Side-chain changes in a minibinder against a Psychrobacter protein

The target is the DNA protection during starvation protein from Psychrobacter: MSTNQIGLEKKDMTAVINKLNDLLSSYHIFYINVRGYHWNVKGEHFFSLHQQFEELYTNLQIQIDEIAERVLTLGGTPLHAYSDFAQHSSIKEDKGVFNGNDCVRGVVVGLQALIEEQRGMSAVAEEAEDQGTADLVDGYVQEQEKLVWMYNAFLG

The starting binder has 66 residues: GSSSGLSKEERIRAAAAAAKEYMRALRRGEVSPEEREEFDEFRKDAMEEFSPEDKQQFFLYYAALS

Here is the predicted structure of the unmutated complex.
């Protein structure tokens, strides 16, 4: 069997790389949605939501870099165009959202979409014997499950 | 339990502080399986006690700790 630079079967990595690029795209669309919520949120609890949305997208930026670096490690090329992000994302752009509760609902929906996509990604990575990718996205899922709980607490 | 010595506001603040510390530890990869189980038990107990208004206040205290 032929393997890549880190000892993984090359034929199996195409599926993992493609899934990581889909995920990278979803992260970028969710990132800009959360930035929009951060900029545009109005009304009661503005300061708390503004601050929490900033904390969220700041961490998403770190995770975006980690996902792109994993694509490179596996021998792929990370997607790097807005049009490709929009095309490959499982998350849709969420425009014109100003109400605090609506922003929080958008965050919850986006996190749930990432969790679902990453559970699927983990299965693909495990099938390819790529435990490194599986561990990476499983870690994101653990954090995001707690964030869903946290943001749902705001909604009461 | 701990509610006998604390007001509701104090319990909500304590829950928010615990959640903030847990999330920071989780992001650093510093949460053992035992700590995860302990936090999940704490979380369940707190959420059963808290009204919808208490839950929102929990989030607001959590946010203030950023």
């Amino acid at each position: 069997m032929s393997t890549n630079q880190i000892g993984l079967e090359k034929k199996d990595m195409t599926a993992v790389i493609n899934k990581l690029n889909d995920l990278l795209s979803s992260y970028h669309i969710f990132y800009i949605n959360v930035r929009g919520y951060h900029w545009n949120v109005k009304g009661e609890h503005f300061f708390s939501l503004h601050q929490q949305f900033e904390e969220l997208y700041t961490n998403l930026q770190i995770q975006i870099d980690e996902i792109a670096e994993r694509v490179l490690t596996l021998g792929g090329t990370p997607l790097h165009a807005y049009s490709d992000f929009a095309q490959h994302s499982s998350i849709k752009e969420d425009k014109g959202v100003f109400n605090g509760n609506d922003c929080v609902r958008g965050v919850v929906v986006g996190l749930q979409a990432l969790i679902e996509e990453q559970r699927g990604m983990s299965a693909v990575a495990e099938e390819a014997e790529d435990q490194g990718t599986a561990d990476l996205v499983d870690g994101y899922v653990q954090e995001q499950e707690k964030l869903v709980w946290m943001y749902n607490a705001f909604l009461g | 339990g701990s509610s006998s010595g604390l007001s509701k506001e104090e319990r909500i603040r304590a829950a928010a502080a615990a959640a903030k510390e847990y999330m920071r530890a989780l992001r650093r990869g510093e949460v053992s399986p035992e700590e995860r189980e302990e936090f999940d038990e704490f979380r369940k107990d707190a959420m059963e006690e808290f009204s919808p208004e208490d839950k929102q206040q929990f989030f607001l205290y959590y946010a203030a700790l950023s």

The site spans two largely helical stretches of the target. One presents His45, Ser48, Gln51, Gln52 and Glu55. The other runs from the charged Glu143 and Lys146 into a hydrophobic patch of Trp149, Met150, Ala153 and Phe154. The binder meets them with three helices. All structures and outcomes here are computed, and none is measured. Each mutant is compared with the baseline, the best design so far.

The first mutant has glutamate in place of Lys55 and glutamine in place of Tyr62. Predicted binding goes down sharply. In the baseline's third helix, Lys55 lies against target Ala153 and Gly156, and Tyr62 against target Gln52 and Met150. The mutant cannot be placed reliably, so lost packing is only a possible cause.

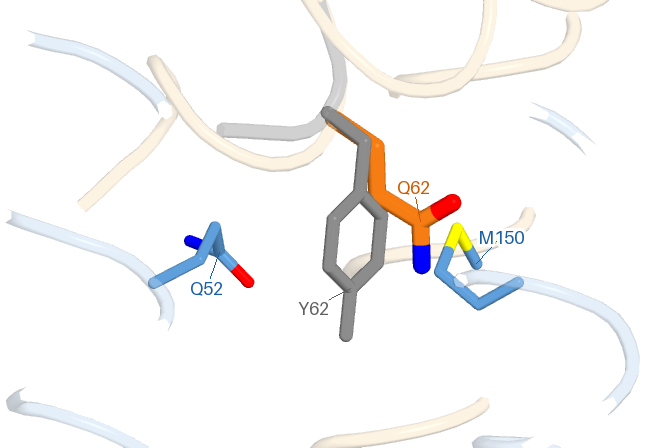
Glutamine (orange) in place of Tyr62 (gray), overlaid on the baseline pose, with target Gln52 and Met150 (blue). Only one of the repeated predictions is pictured each time, with dashes for its possible hydrogen bonds; some don't hold up in repeat predictions, and the text doesn't count them.

Methionine in place of Lys55 and glutamate in place of Gln56 make what is expected to be a far poorer binder. Met55 keeps target Ala153 but loses Gly156. Gln56 hydrogen-bonds to the target backbone at Ala153 and Phe154, whereas Glu56 only grazes the target. Glutamate lacks glutamine's side-chain hydrogen-bond donor, and its charge may be unwelcome beside backbone carbonyls.

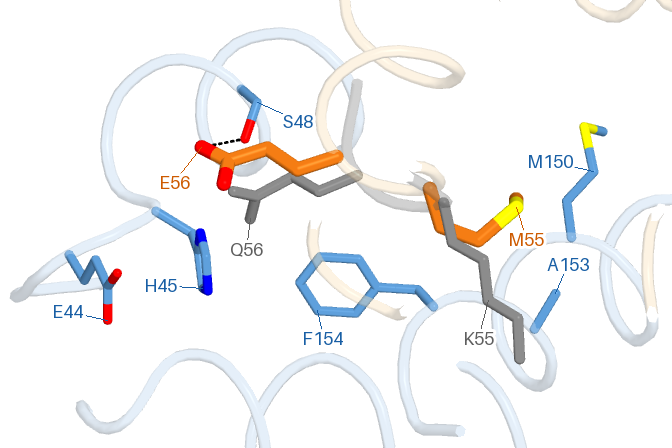
Glutamate and methionine in place of Gln56 and Lys55, overlaid in the mutant's pose, with target His45, Ala153 and Phe154.

With glutamate in place of Arg36, methionine in place of Phe59 and glutamine in place of Leu60, the design is predicted to bind much worse. No dependable pose emerges. Arg36 scarcely reaches the target and Leu60 touches target His45, but Phe59 nestles among target Leu49, Gln52, Met150, Tyr151 and Phe154. Losing that ring is a plausible, though unisolated, cause.

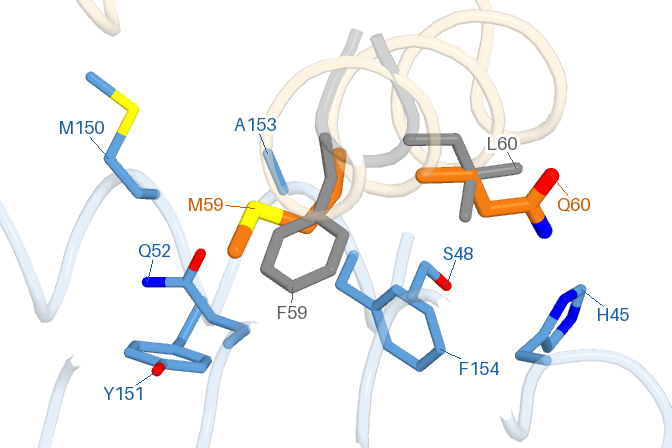
Methionine and glutamine in place of Phe59 and Leu60, with target His45, Met150, Tyr151 and Phe154.

Serine in place of Gln56, with glycine in place of Leu60, is computed to reduce affinity greatly. The binding geometry becomes uncertain. Shorter residues could forfeit the contacts with target Phe154 and His45, and glycine may also loosen the third helix.

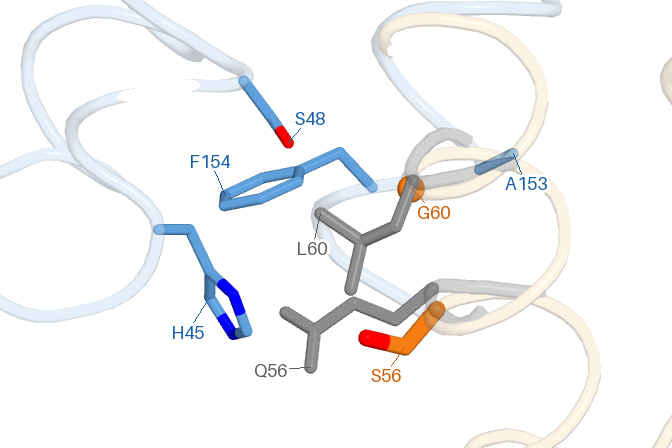
Serine and glycine in place of Gln56 and Leu60, overlaid on the baseline pose, with target His45 and Phe154.

Next come asparagine in place of Phe39, glutamine in place of Phe58 and phenylalanine in place of Tyr62. Modelled binding falls steeply. Phe62 preserves the tyrosine's contacts, but Asn39, in the second helix, lets go of target Lys146 and Trp149, and Gln58 only brushes target Trp149 and Met150. The small polar amides probably cover this patch poorly.

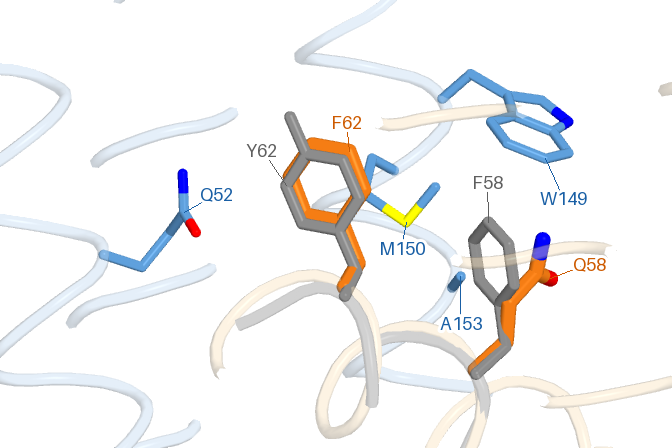
Glutamine and phenylalanine in place of Phe58 and Tyr62, with target Gln52, Trp149 and Met150.

Glutamate in place of Ala19 and glutamine in place of Asp40 give a much poorer predicted binder. Its position on the target is unresolved. Ala19, in the first helix, sits close to target Trp149 and Met150, where a charge could be costly to bury. Neutral Gln40 also cannot reproduce the salt bridge to target Lys146.

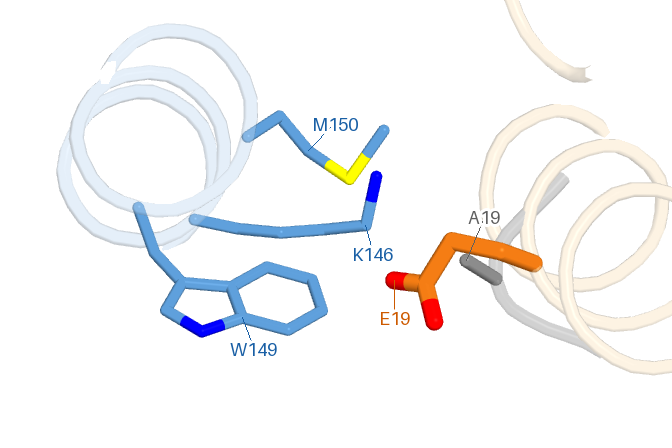
Glutamate in place of Ala19, with target Lys146, Trp149 and Met150.

With valine in place of Phe58 and tryptophan in place of Leu60, the design is expected to bind far worse. Valine offers less surface to target Trp149 and Met150, and tryptophan might crowd target His45. Without a trustworthy pose, both ideas remain conjecture.

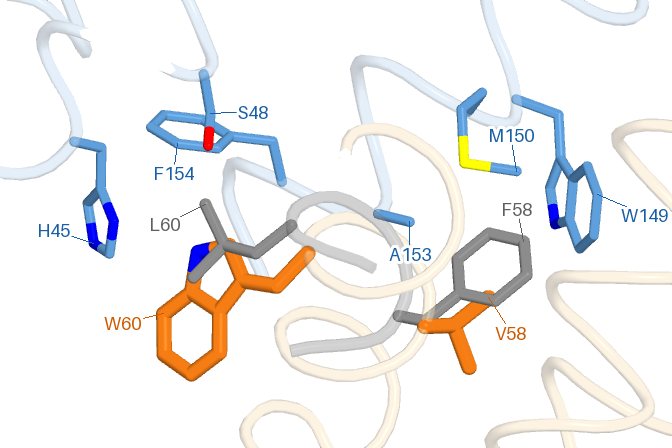
Valine and tryptophan in place of Phe58 and Leu60, with target His45, Trp149 and Met150.

Arginine in place of Lys20, with glutamate in place of Met47, enhances predicted affinity. Arg20 retains the first helix's salt bridge to target Glu55. In the second helix, Glu47 exchanges packing against target Trp149 for a hydrogen bond, presumably to the indole NH, which suits a carboxylate. Either mutation could be responsible, and both enter the baseline.

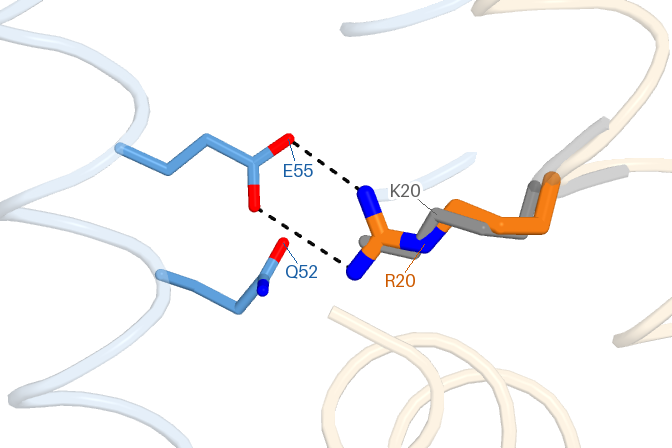
Arginine in place of Lys20, with target Gln52 and Glu55.

The next mutant has methionine in place of Tyr22, isoleucine in place of Leu60 and leucine in place of Ser66. Computed binding goes down. Met22 still meets target Lys146, Ile60 still meets target His45, and the terminal Leu66 now rests on target Gln51. Binder Met23 and Ala46 also gain packing, so the contacts do not explain the decline.

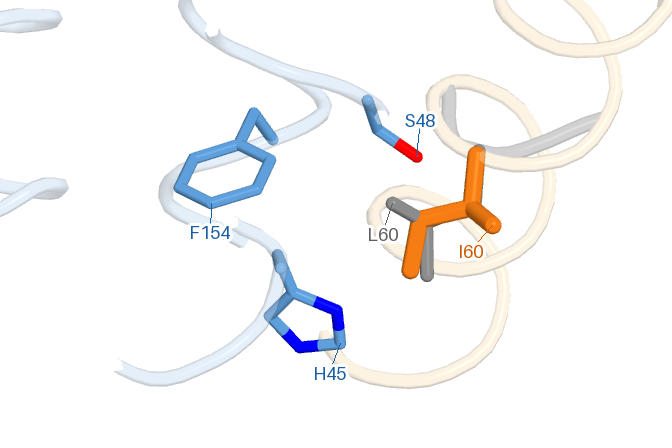
Isoleucine in place of Leu60, with target His45, Ser48 and Phe154.

Threonine in place of Arg36, glutamate in place of Phe59 and arginine in place of Tyr62 yield a far poorer binder in the prediction. No reliable pose is found. Both rings beside target Met150 give way to charged groups, which are probably hard to accommodate on that nonpolar surface.

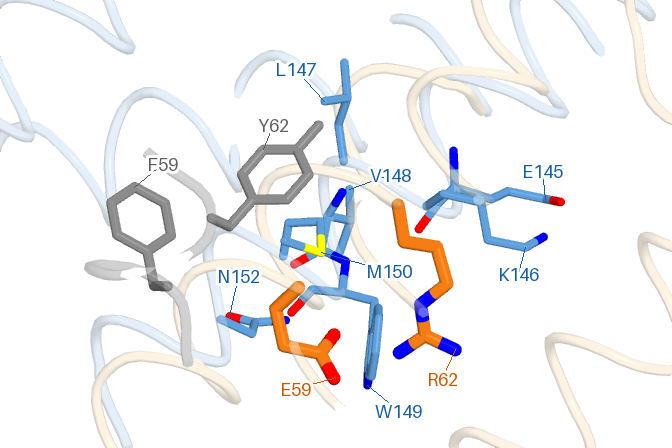
Glutamate and arginine in place of Phe59 and Tyr62, overlaid on the baseline pose, with target Lys146, Trp149 and Met150.

With methionine in place of Phe39 and tryptophan in place of Phe58, the design is modelled as binding worse. Trp58 keeps the contacts with target Trp149, Met150 and Ala153, while Met39 loses those with target Lys146 and Trp149. That loss may matter, although the larger ring could carry its own cost.

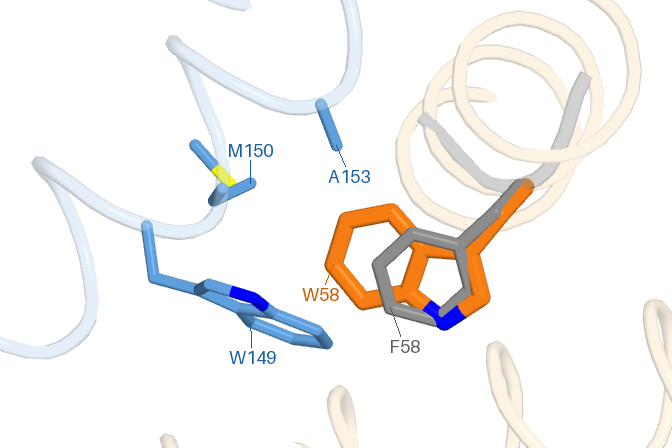
Tryptophan in place of Phe58, with target Trp149, Met150 and Ala153.

Valine in place of Ala46, with isoleucine in place of Phe58, is predicted to enhance affinity. Ala46 hardly reaches target Trp149, whereas valine's extra methyl groups settle against it. Ile58, however, holds none of the phenylalanine's target contacts steadily. The new packing may outweigh that loss, and the ring at binder position 58 appears dispensable in this setting. Both mutations are carried forward.

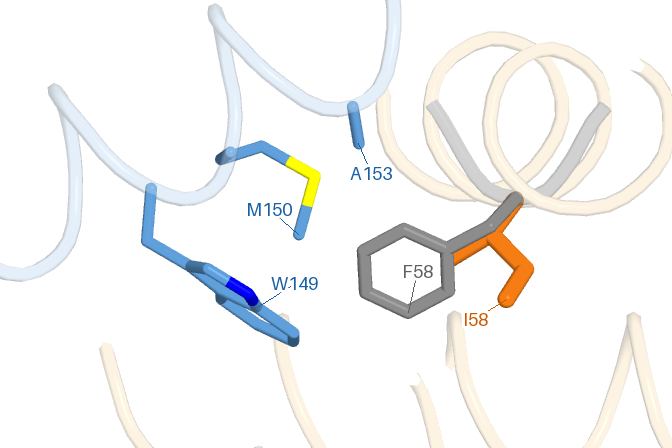
Isoleucine in place of Phe58, with target Trp149, Met150 and Ala153.

Histidine in place of Arg43 is paired with leucine in place of Ser66. Expected binding drops. His43 avoids arginine's like-charge approach to target Lys146 and hydrogen-bonds to target Trp149, while binder Asp40 regains its salt bridge. Against these apparent gains, position 43 loses packing on target Lys146, and Leu66 trades the hydrogen bond that serine now makes to target Gln51 for packing. These losses may dominate.

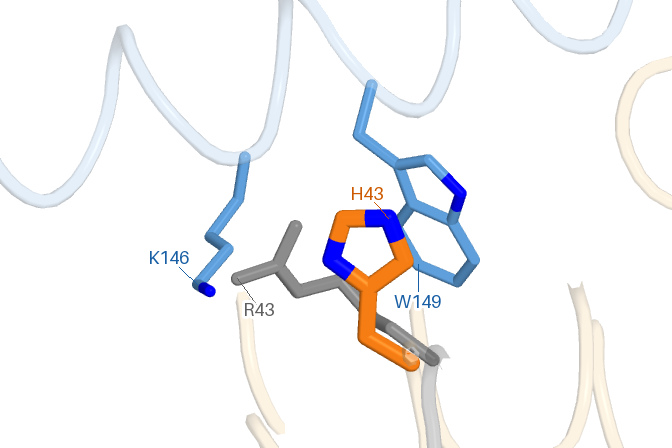
Histidine in place of Arg43, with target Lys146 and Trp149.

Glutamine in place of Arg11 and lysine in place of Arg43 make a poorer predicted binder. Neither residue at position 11 steadily touches the target. Lys43 stays on target Trp149 and keeps a positive charge near target Lys146, but no longer packs against that lysine. It may retain arginine's repulsion without its fit.

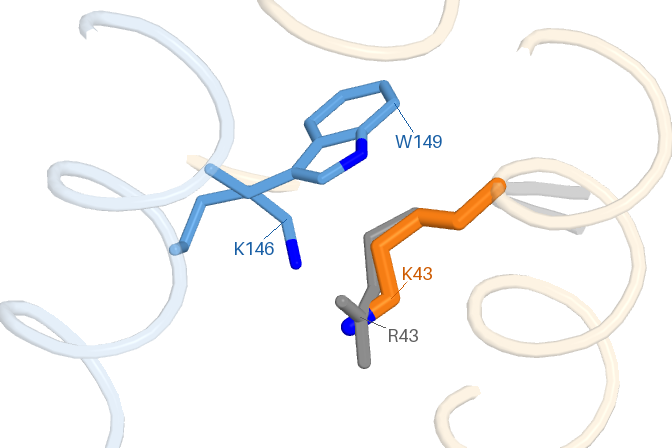
Lysine in place of Arg43, with target Lys146 and Trp149.

With lysine in place of Gln56, methionine in place of Ile58 and valine in place of Ala63, the design is computed to bind better. Flexible Met58 restores contact with target Trp149 and Met150. Val63 adds packing and a backbone hydrogen bond with target Gln51. Lys56 loses the hydrogen bond to target Phe154 but still lies against it and keeps the backbone link to target Ala153. Binder Tyr62 slips off target Gln52. The gains seem to prevail, and all three mutations join the baseline.

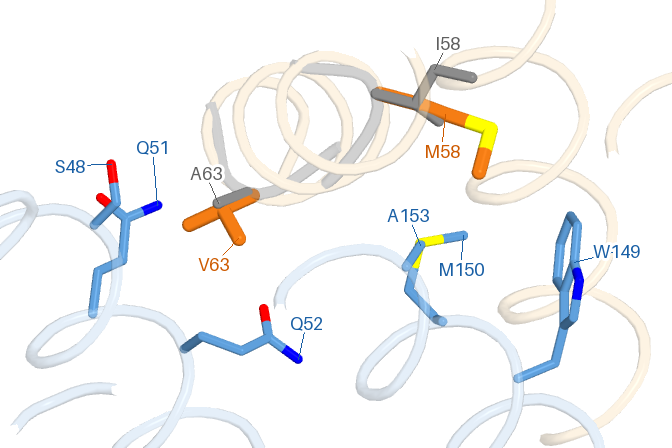
Valine and methionine in place of Ala63 and Ile58, with target Gln51, Gln52, Trp149 and Met150.

Methionine in place of Phe42, with glutamine in place of Ser66, is roughly neutral for predicted affinity. Met42 leans on target Trp149 as the ring does. Gln66 preserves the hydrogen bond to target Gln51 and adds packing there and on target Glu55. The replacements appear to do much the same jobs, and the baseline stands.

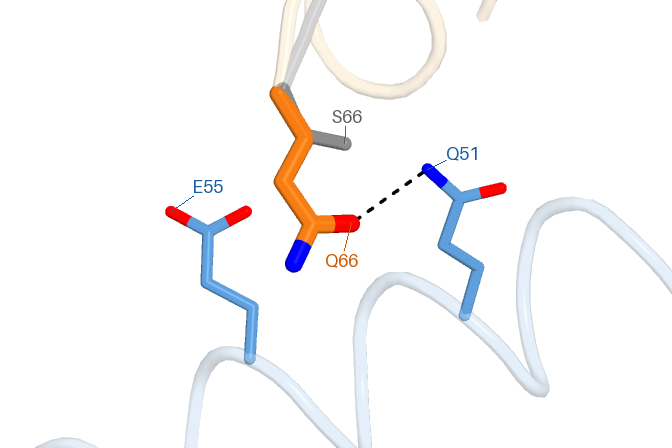
Glutamine in place of Ser66, with target Gln51 and Glu55.

Another mutant has glycine in place of Arg27, isoleucine in place of Phe39 and leucine in place of Met58. Predicted binding goes down greatly. Gly27 loses the salt bridges to target Glu55 and Glu143, and neighboring first-helix contacts shift. Ile39 still touches target Lys146, but Leu58 no longer reaches target Trp149. Lost charge pairing and thinner packing probably both contribute.

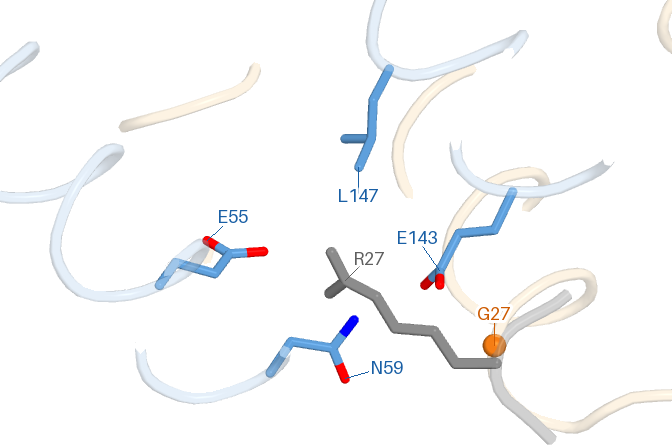
Glycine in place of Arg27, with target Glu55, Asn59 and Glu143.

Tyrosine in place of Met23, methionine in place of Val46 and alanine in place of Val63 are expected to make a poorer binder. Tyr23 gains a hydrogen bond to target Asn59 but leaves target Glu143 and Lys146. Met46 stays on target Trp149 while binder Phe42 comes off it, and Ala63 gives up target Gln51. New contacts from binder Leu26 and Asp40 apparently do not compensate.

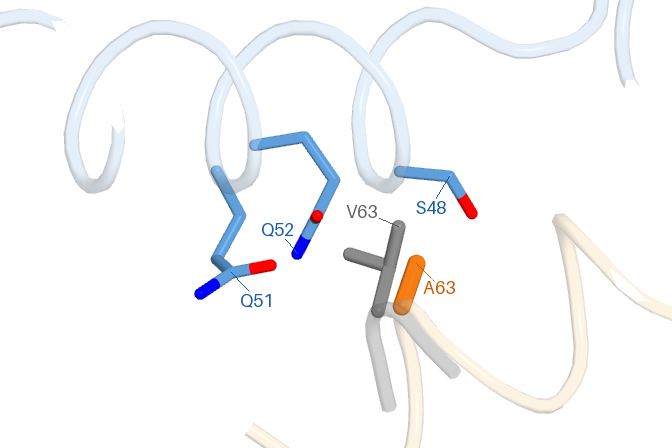
Alanine in place of Val63, with target Ser48, Gln51 and Gln52.

The best design, predicted to bind far better than the start, carries Arg20, Val46, Glu47, Lys56, Met58 and Val63: GSSSGLSKEERIRAAAAAAREYMRALRRGEVSPEEREEFDEFRKDVEEEFSPEDKKQMFLYYVALS

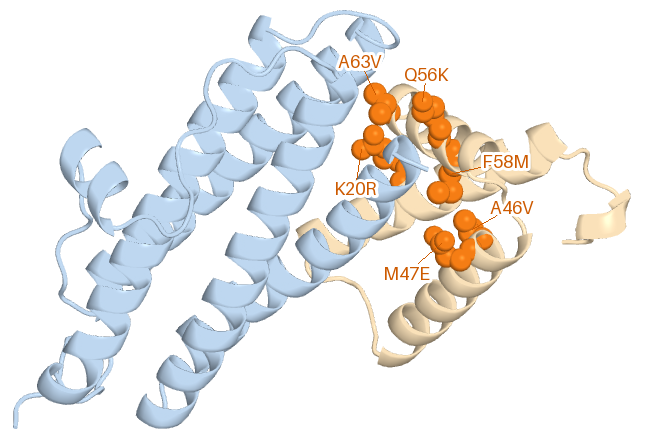
The final complex, with the target pale blue, the binder pale orange and the side chains that differ from the start as orange spheres.

The predictions favor a binder that covers the target's hydrophobic patch and satisfies the polar groups around it, although no mutation is tested alone. In the third helix, they favor aromatic Phe59 and Tyr62 beside target Met150, flexible Met58 reaching target Trp149, Leu60 against target His45 and compact Val63 by target Gln51. Position 56 takes lysine or glutamine, with its backbone bonded to target Ala153.

In the second helix, the favored arrangement surrounds target Trp149 with a hydrophobic residue at 42, Arg43, Val46 and the hydrogen-bond acceptor Glu47, while Phe39 rests on target Lys146. The first helix supplies Met23 for packing and positive charges at 20 and 27 for the target's acidic Glu55 and Glu143. At binder position 66, serine or glutamine can hydrogen-bond to target Gln51.

The predictions argue against polar or charged replacements for the interface aromatics, glutamate at binder positions 19, 55 or 56, glycine within the contacting helices and leucine at 66. Extra contacts alone do not ensure better predicted binding.